# Designing a minibinder for a CopG family ribbon-helix-helix protein

The target is a CopG family ribbon-helix-helix protein from the Rhizobium/Agrobacterium group.

Target sequence: MHLAENDNAATLTLVTNEETVARYRALRKQLDVESDAELVDLALEARDHSSLRTAANATQTKMATSLSLTLPRETLATLAEERMRTGKSYEETIREALRMLASLALSEPAFTAIELAS

Starting binder sequence: MSREEKLAGIVESEERIASLEAEIAESYREHGPEPPKEVRHAIFLKQVDINSAKVRKADLEAELAQ

A model of the two together, with the target as the first chain:
Amino acid sequence: MHLAENDNAATLTLVTNEETVARYRALRKQLDVESDAELVDLALEARDHSSLRTAANATQTKMATSLSLTLPRETLATLAEERMRTGKSYEETIREALRMLASLALSEPAFTAIELAS
Amino acid sequence: MSREEKLAGIVESEERIASLEAEIAESYREHGPEPPKEVRHAIFLKQVDINSAKVRKADLEAELAQ
């Protein structure tokens, strides 16, 4: 690997929905995070601690908005490994993680529903 | 799972919830009512664990209510 100027981060531009952008903004404020990496890392970590399934449907909502995130190499590697393991895109993984994080940090009811009722 | 195993799982979940709540309370005692950001995030992750334990407890209770 050649050492570049920063050698540690890249900008990831996600095509996503307005709901995800609104969640990102609200979570950044509520959790007092200072960087994209801090929020995304917390969302991925919180998801890994959770056994809850979201009540949101599995179908993709309209994806007409952009969200640009500057993420360190370690976070990008985690997303890439997740994509290889699950087939989910980076956007889908981050969107789902932010949804779960919001259910706990912003008290959104959609994340507390138990999908496995009987 | 047998009835006895389901009851044990409920007790285990209750014990985990209580332990996590005690850790959160200790964090507030150590850092005051407005902890630094890193501590607030650690507290938040414990809340995630509490929610997971509550879901498992509720699932087991529903199975026993049958």

Every structure and every effect on binding described here is predicted by computation, not measured.

## Design 1: R40G and L45Q

In the binder's second helix, R40 forms a salt bridge with target D32, and L45 lies against target L42, E45 and A46. What happens with R40G and L45Q?

Result: The pair is predicted to weaken binding, and the binder's placement becomes uncertain. Glycine gives up the charge and tends to destabilize helices, while glutamine brings polarity to a largely nonpolar contact. Either could be responsible.

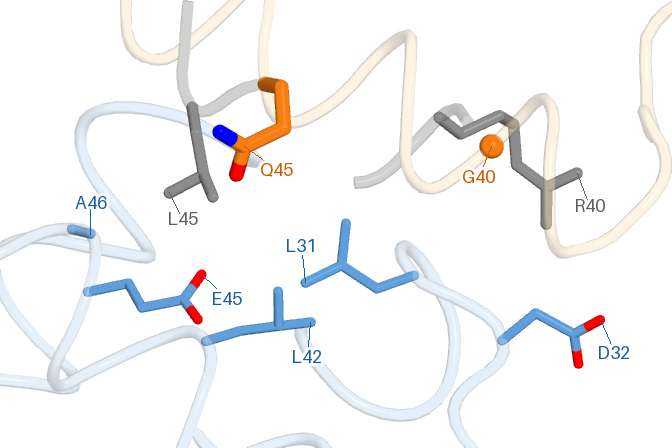
L45Q and R40G near target L31, D32, L42, E45 and A46, with old side chains gray, new ones orange and target residues blue. Dashes in these pictures mark polar contacts in a single prediction; a bond that most other predictions lack is treated as absent in the text.

## Design 2: R40K, F44I and Q47L

Along the same helix, R40 pairs with target D32, F44 touches target L101, L104 and A105, and Q47 has no lasting partner. How do R40K, F44I and Q47L fare?

Result: Predicted affinity is higher, and this becomes the parent sequence. K40 keeps the salt bridge, I44 meets target L31, A105 and F111, and L47 also reaches F111. Broader hydrophobic coverage may explain the gain, though no substitution is tested alone.

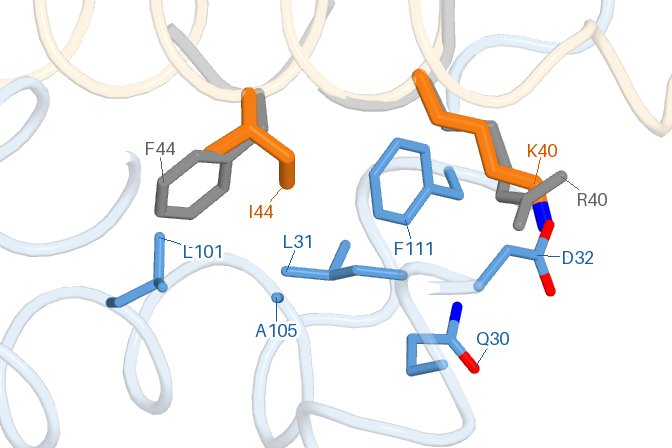
F44I and R40K near target L31, D32, A105 and F111, with the old binder laid onto the new pose.

## Design 3: P33R, E34Y and N51H

Binder loop residues P33 and E34 have no steady hold on the target, and N51, in the second helix, grazes target L52 and L104. What do P33R, E34Y and N51H do?

Result: Predicted affinity is lower, with no reliable pose, so the parent sequence stays. Losing proline may loosen the loop, or the histidine ring may crowd the neighboring leucines.

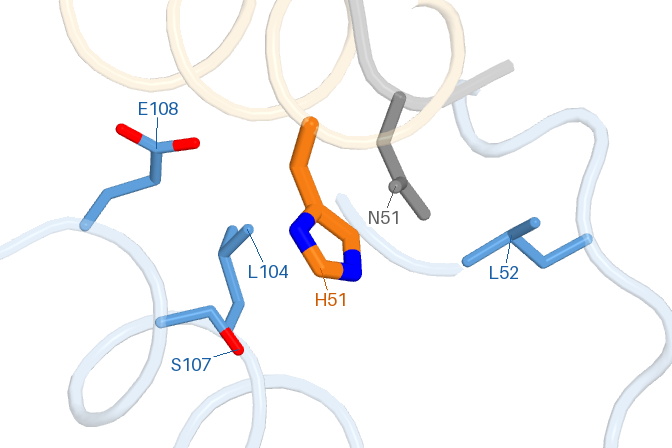
N51H near target L52, L104, S107 and E108.

## Design 4: K37R, K40R and D59N

Binder K37 touches target D32 and forms salt bridges with target E34 and E38. Further along the helix, K40 pairs with target D32, and D59 with target R53. What follows from K37R, K40R and D59N?

Result: The combination is predicted to weaken binding, leaving the pose in doubt. The arginines keep their positions positive but are bulkier, and asparagine cannot form a salt bridge. R40 paired with D32 in the starting binder, so it is not an obvious culprit.

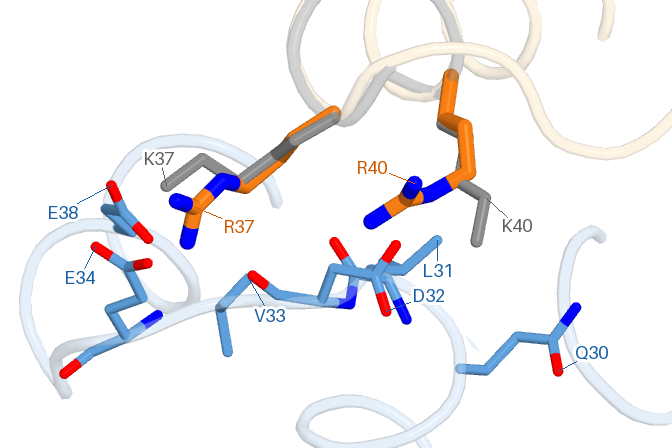
K37R and K40R near target D32, E34 and E38, with the variant laid onto the earlier pose.

## Design 5: Y28L

Y28, in the binder's first helix, rests on target I114. How does Y28L compare?

Result: Predicted affinity is essentially unchanged, and the parent sequence keeps Y28. Leucine also rests on I114, suggesting that this contact depends on nonpolar surface more than on a ring or hydroxyl.

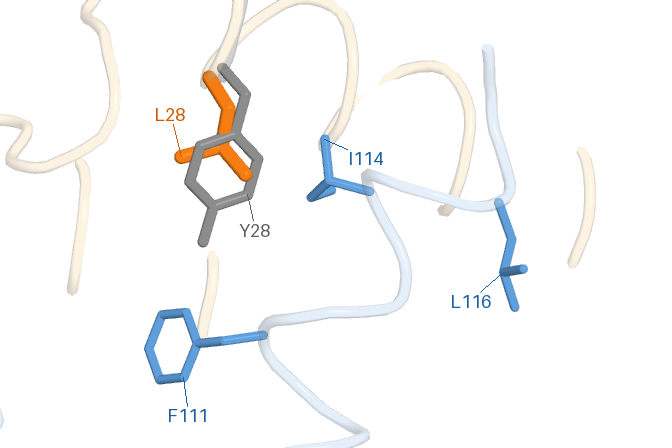
Y28L near target F111, I114 and L116.

## Design 6: H41F, L45K and L47F

In the binder's second helix, H41 hydrogen-bonds to the backbone of target L31 and touches L42. Binder L45 covers target L42, E45 and A46, and L47 meets target F111. What is the effect of H41F, L45K and L47F?

Result: Predicted affinity is much lower, and no dependable pose emerges. F41 cannot make histidine's hydrogen bond, K45 puts a charge on a partly hydrophobic patch, and F47 needs more room. Any of these may contribute.

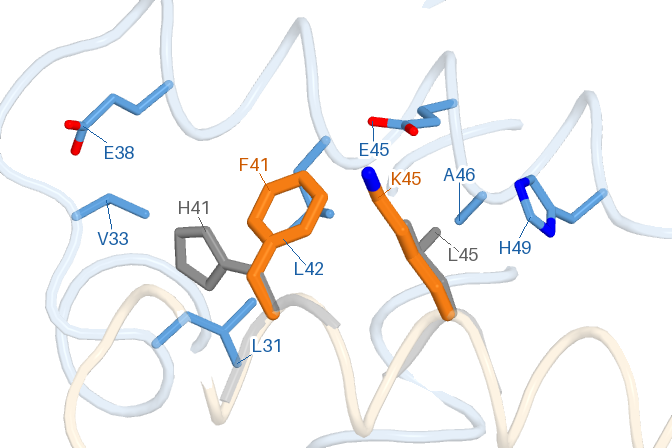
H41F and L45K near target L31, L42, E45 and A46, with the variant laid onto the earlier pose.

## Design 7: N51F

Binder N51 only brushes target L52 and L104. How does the large, nonpolar side chain of N51F fare there?

Result: On its own, it is predicted to weaken binding, and the placement is uncertain. Nearby leucines might seem to invite phenylalanine, but there may be too little space for a ring. That would also fit the histidine in design 3.

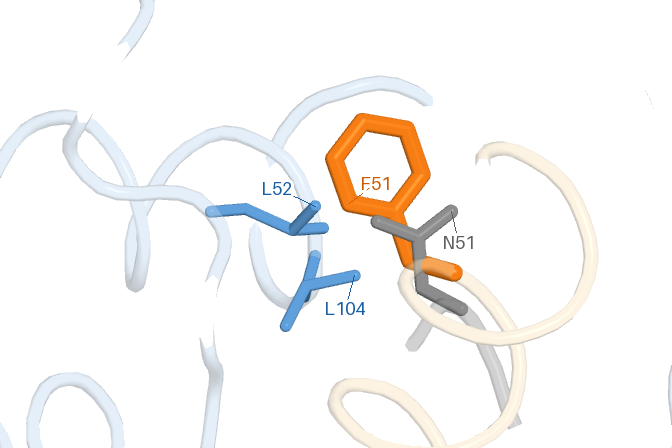
N51F beside target L52 and L104.

## Design 8: E21L, P33R and D59Q

Neither E21 in the binder's first helix nor P33 in its loop has a steady target partner, while D59 forms a salt bridge with target R53. What comes of E21L, P33R and D59Q?

Result: Together they are predicted to strengthen binding, giving a new parent sequence. The binder shifts: L21 settles on target P109, R33 on I114, I24 on A113, and A25 and R29 on A117. Q59 has no steady partner, and binder K37 loses its salt bridges and its contact with target D32. Wider packing by the first helix probably outweighs these losses, though the credit cannot be divided among the substitutions.

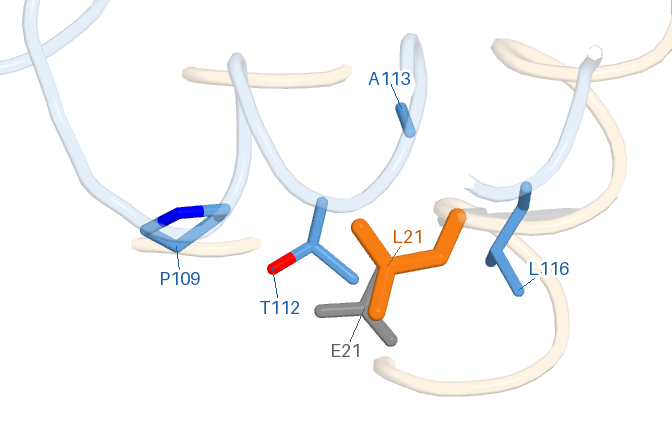
E21L near target P109, T112, A113 and L116, with the old binder laid onto the new pose.

## Design 9: E34N, K40R and N51H

Binder E34 sits near the like charge of target D32. Binder K40 now hydrogen-bonds to the backbone of target L31 and D32 and pairs with E38, while N51 touches target L104. What happens with E34N, K40R and N51H?

Result: Predicted affinity falls sharply, and the pose is unreliable. Removing the charge at 34 should ease repulsion, but arginine may not fit lysine's new backbone contacts, and position 51 again carries a ring.

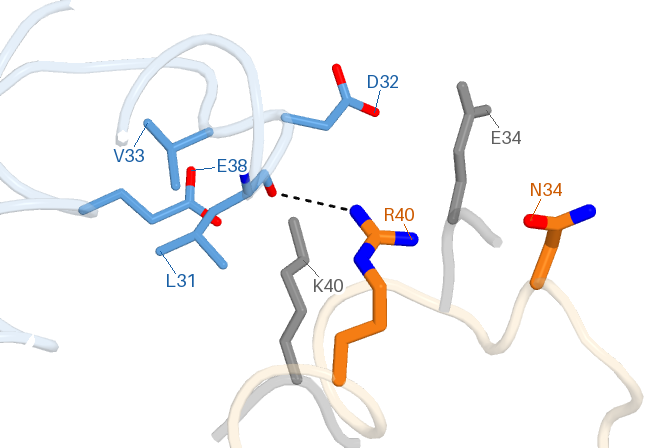
K40R and E34N near target L31, D32, V33 and E38.

## Design 10: L47I

Binder L47 now nestles against target L104, P109 and A110. What does its isomer do in L47I?

Result: This single substitution is predicted to weaken binding greatly, with no trustworthy placement. Isoleucine is just as large and similarly hydrophobic, but branches closer to the backbone. The site therefore appears to select for side-chain shape.

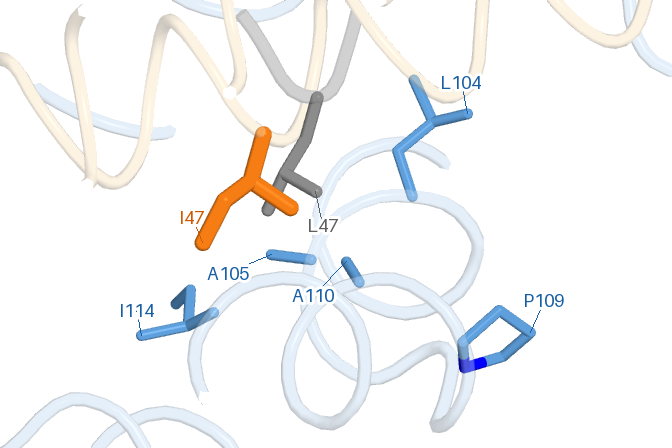
L47I near target L104, A105, P109, A110 and I114.

## Design 11: L21F and K40Q

Binder L21 lies on target P109, and K40 engages target E38 and the backbone of L31 and D32. How do L21F and K40Q compare?

Result: Predicted affinity is far lower, and the binder's position is unclear. Glutamine can donate hydrogen bonds but cannot keep the salt bridge, and phenylalanine may be too bulky beside P109. Their effects are not separated.

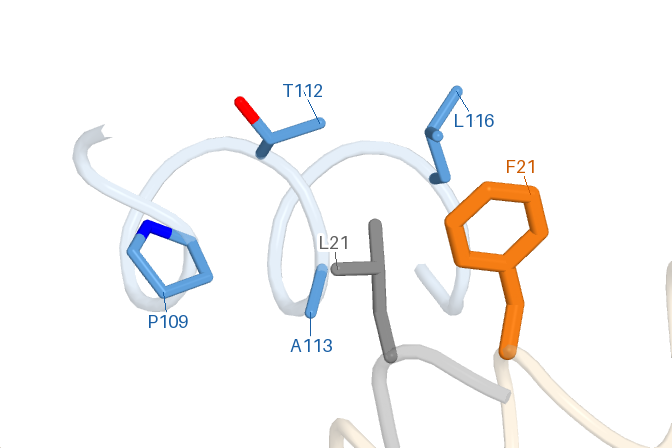
L21F near target P109, T112, A113 and L116.

## Design 12: I24L, Y28F and D49E

In the binder's first helix, I24 touches target A113 and Y28 touches I114. In its second, D49 hydrogen-bonds to target H49. What do the conservative substitutions I24L, Y28F and D49E do?

Result: They are predicted to weaken binding substantially. The pose shifts, L24 loses steady contact, and E49 only skims H49, although F28 stays on I114. Binder K37 regains its salt bridges and its contact with target D32, but binder L21 leaves P109 and A25 leaves L116 and A117. As in design 8, first-helix packing seems to matter more than those salt bridges.

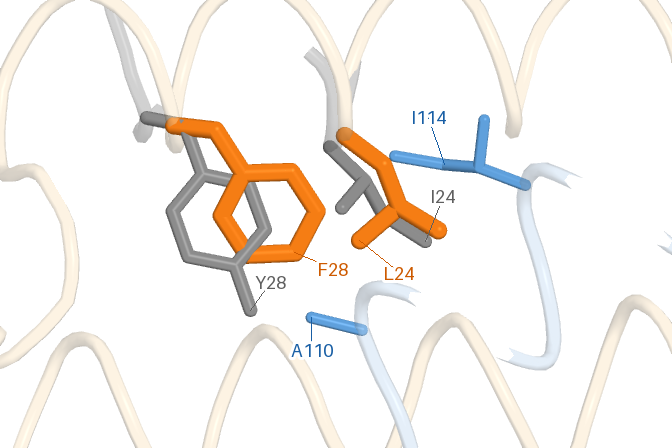
Y28F and I24L near target A110 and I114, with the old binder laid onto the new pose.

## Design 13: E34Y

In the binder's loop, E34 is still close to the negatively charged target D32. What is the effect of E34Y alone?

Result: Predicted affinity is much higher, and this becomes the parent sequence. Y34 lies against D32, binder R33 gains hydrogen bonds to the side chain and backbone of target Q30, and binder K40 packs against target L31. Replacing repulsion with a broad, neutral contact probably lets the loop settle. With R33 and Y34 both accepted, N51H becomes the likelier problem in design 3, although its parent sequence differed.

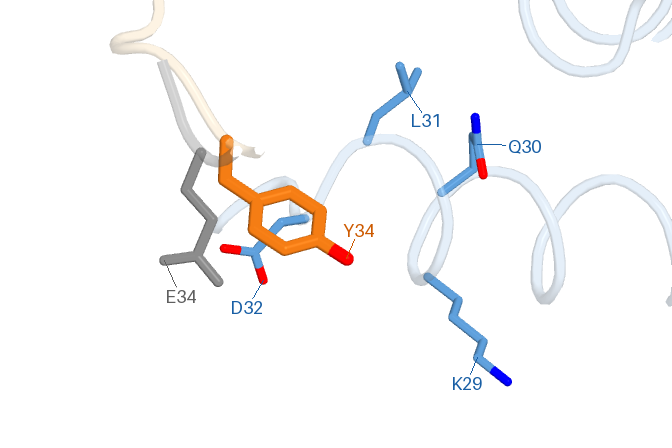
E34Y near target K29, Q30, L31 and D32.

## Design 14: H41R, L47K and N51M

Binder H41 now touches target L42 and E45 and hydrogen-bonds to the latter. Binder L47 sits against target L104, P109 and A110, and N51 lightly contacts target L52 and L104. What follows from H41R, L47K and N51M?

Result: A large drop in affinity is predicted, with no convincing pose. Lysine at the hydrophobic, shape-sensitive position 47 is a plausible cause, but the longer side chains at 41 and 51 may also fit poorly.

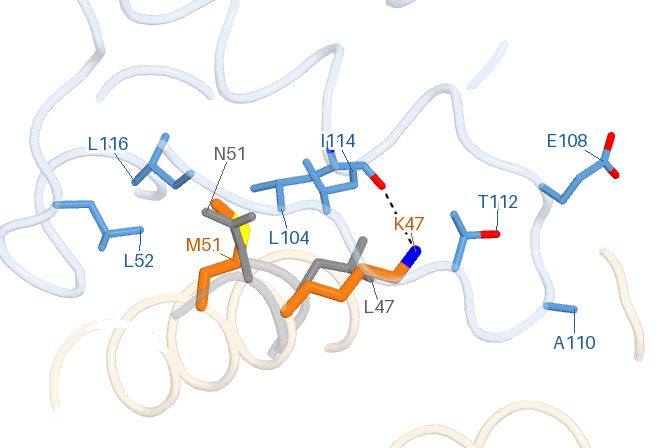
L47K and N51M near target L52, L104, E108 and A110.

## Design 15: I24W, I44W and L45G

Binder I24 meets target A113, I44 meets target L42 and L101, and L45 meets target E45 and H49. How does the interface respond to I24W, I44W and L45G?

Result: These are predicted to weaken binding severely, and the pose is unresolved. The tryptophans may overfill their sites, although position 44 once accommodated phenylalanine. Glycine removes a packing side chain and may loosen the helix.

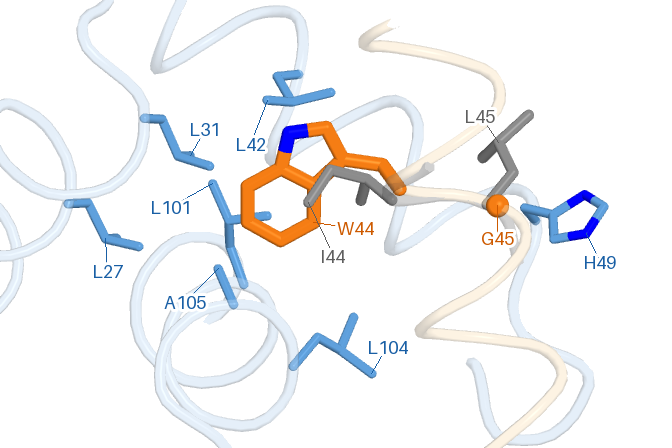
I44W and L45G near target L42, H49, L101 and L104, with the variant laid onto the earlier pose.

## Design 16: V11A, R33P and Y34P

V11, in the binder's first helix, has no regular target contact. In the loop, R33 hydrogen-bonds to target Q30 and touches I114, while Y34 covers target D32. What happens with V11A, R33P and Y34P?

Result: Predicted affinity drops steeply, and the placement is doubtful. Proline cannot reproduce arginine's hydrogen bonds or tyrosine's broad surface. Earlier parent sequences carried P33, but consecutive prolines may force a different loop shape. An effect of V11A is not excluded.

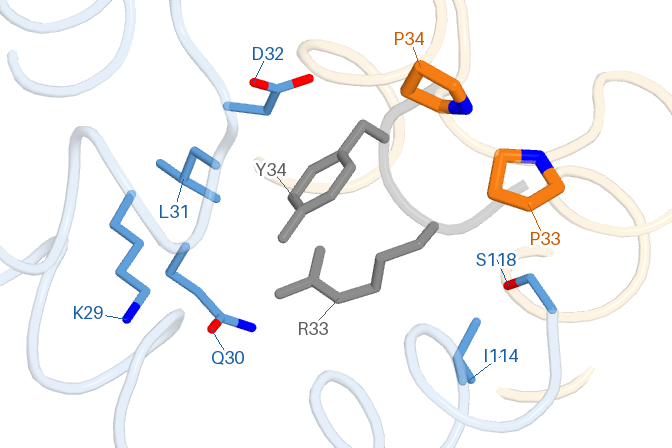
R33P and Y34P near target Q30, D32 and I114.

## Design 17: Y34N, I50W and S52N

Binder Y34 rests on target D32. In the second helix, I50 touches target P109, and S52 just reaches target S51. How do Y34N, I50W and S52N fare?

Result: Predicted affinity is much lower, despite added contacts. N34 and N52 touch and hydrogen-bond to target D32 and S51 respectively, W50 stays on P109, and binder A25 gains target A113. However, binder R33 loses its bonds to Q30, and K40 its packing on L31. Those contacts arrived with Y34, suggesting that tyrosine supports its neighbors, though the other substitutions may share the blame.

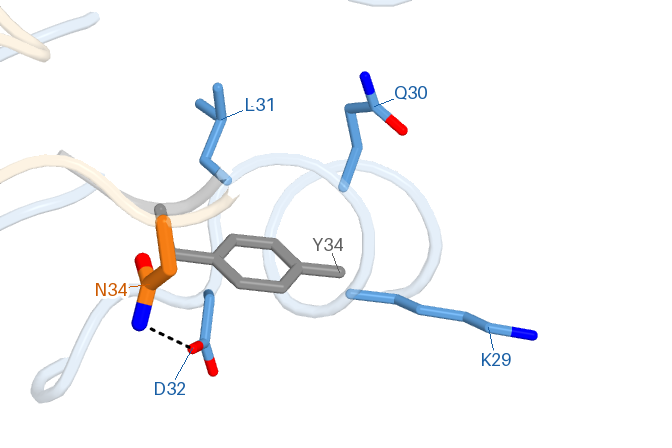
Y34N near target K29, Q30, L31 and D32.

## Design 18: Q59D

Q59, near the end of the binder's second helix, has no steady target partner. What does Q59D, a return to the starting residue, do?

Result: It is predicted to weaken binding greatly. D59 does not recover its salt bridge with target R53, and binder V55 loses contact with target L52. These small changes do not readily explain so large an effect.

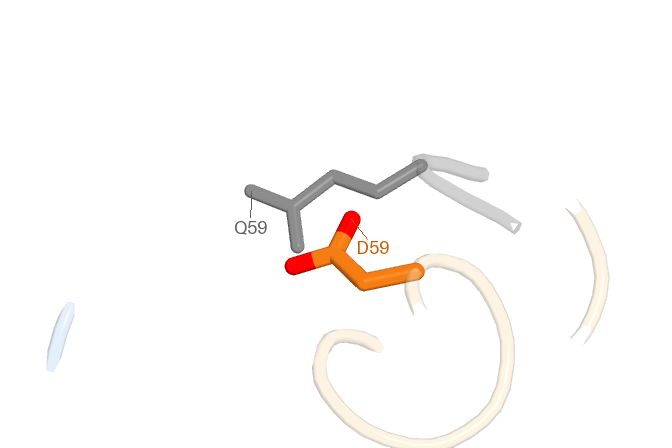
Q59D, with no target residue close enough to be drawn.

## Design 19: K54M and Q59D

In the binder's second helix, K54 only grazes target P109, and Q59 has no lasting contact. What happens when K54M accompanies Q59D?

Result: The pair is predicted to strengthen binding and becomes the parent sequence. M54 packs against P109 and D59 remains unpartnered, while binder K40 loses its packing on target L31 and D49 its hydrogen bond to target H49. Comparison with design 18 credits K54M, probably because uncharged, flexible methionine suits the nonpolar proline ring.

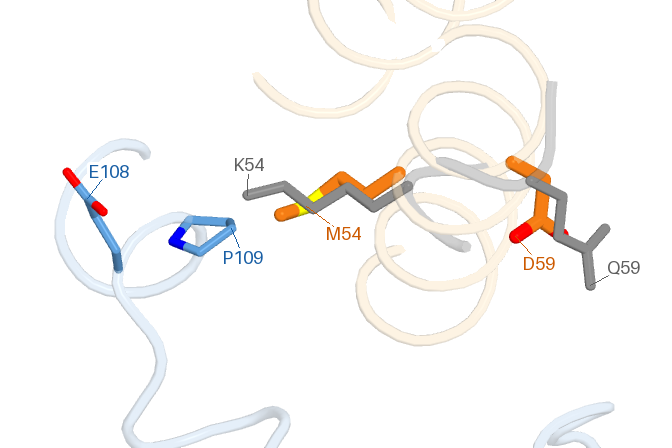
K54M and Q59D, with target E108 and P109 drawn.

## The best design

Design 19 is the best overall, with a confidently modelled interface and much higher predicted affinity than the starting binder. It carries E21L, P33R, E34Y, R40K, F44I, Q47L and K54M, with position 59 back at aspartate.

Final binder sequence: MSREEKLAGIVESEERIASLLAEIAESYREHGRYPPKEVKHAIILKLVDINSAMVRKADLEAELAQ

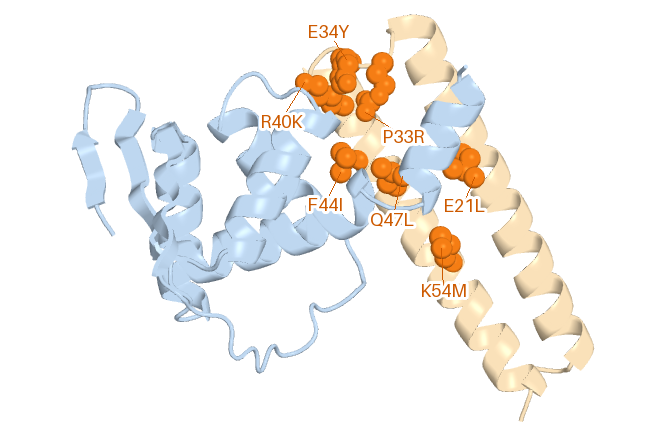
The whole final complex, with the target pale blue, the binder pale orange and side chains that differ from the start as orange spheres.

## What this target wants from a binder

The predictions favor hydrophobic packing around target L104, P109 and A110. Binder L47 supplies a closely matched shape, with L21, I50 and M54 also on P109. Binder I44, L45 and V48 extend the packing across target L101, A46, E45 and H49. In the first helix, I24, A25 and Y28 cover target A113, I114, L116 and A117, and leucine served about as well at 28 in an earlier pose.

Around the target's acidic patch, the predictions favor neutral, aromatic Y34 against D32, and positive K40 reaching E38 and the nearby backbone. Binder R33 and H41 add hydrogen bonds to target Q30 and E45, while position 51 appears best left small.

The clearest things to avoid are isoleucine at 47, phenylalanine at 51, glutamate at 34 and, unless M54 is present, aspartate at 59 in the shifted pose. Glycines in the second helix, consecutive prolines in the loop and tryptophans at packing positions also fare poorly, but only as tested in combinations. Overall, the predictions favor well-fitted packing and a settled loop over simply adding salt bridges or hydrogen bonds.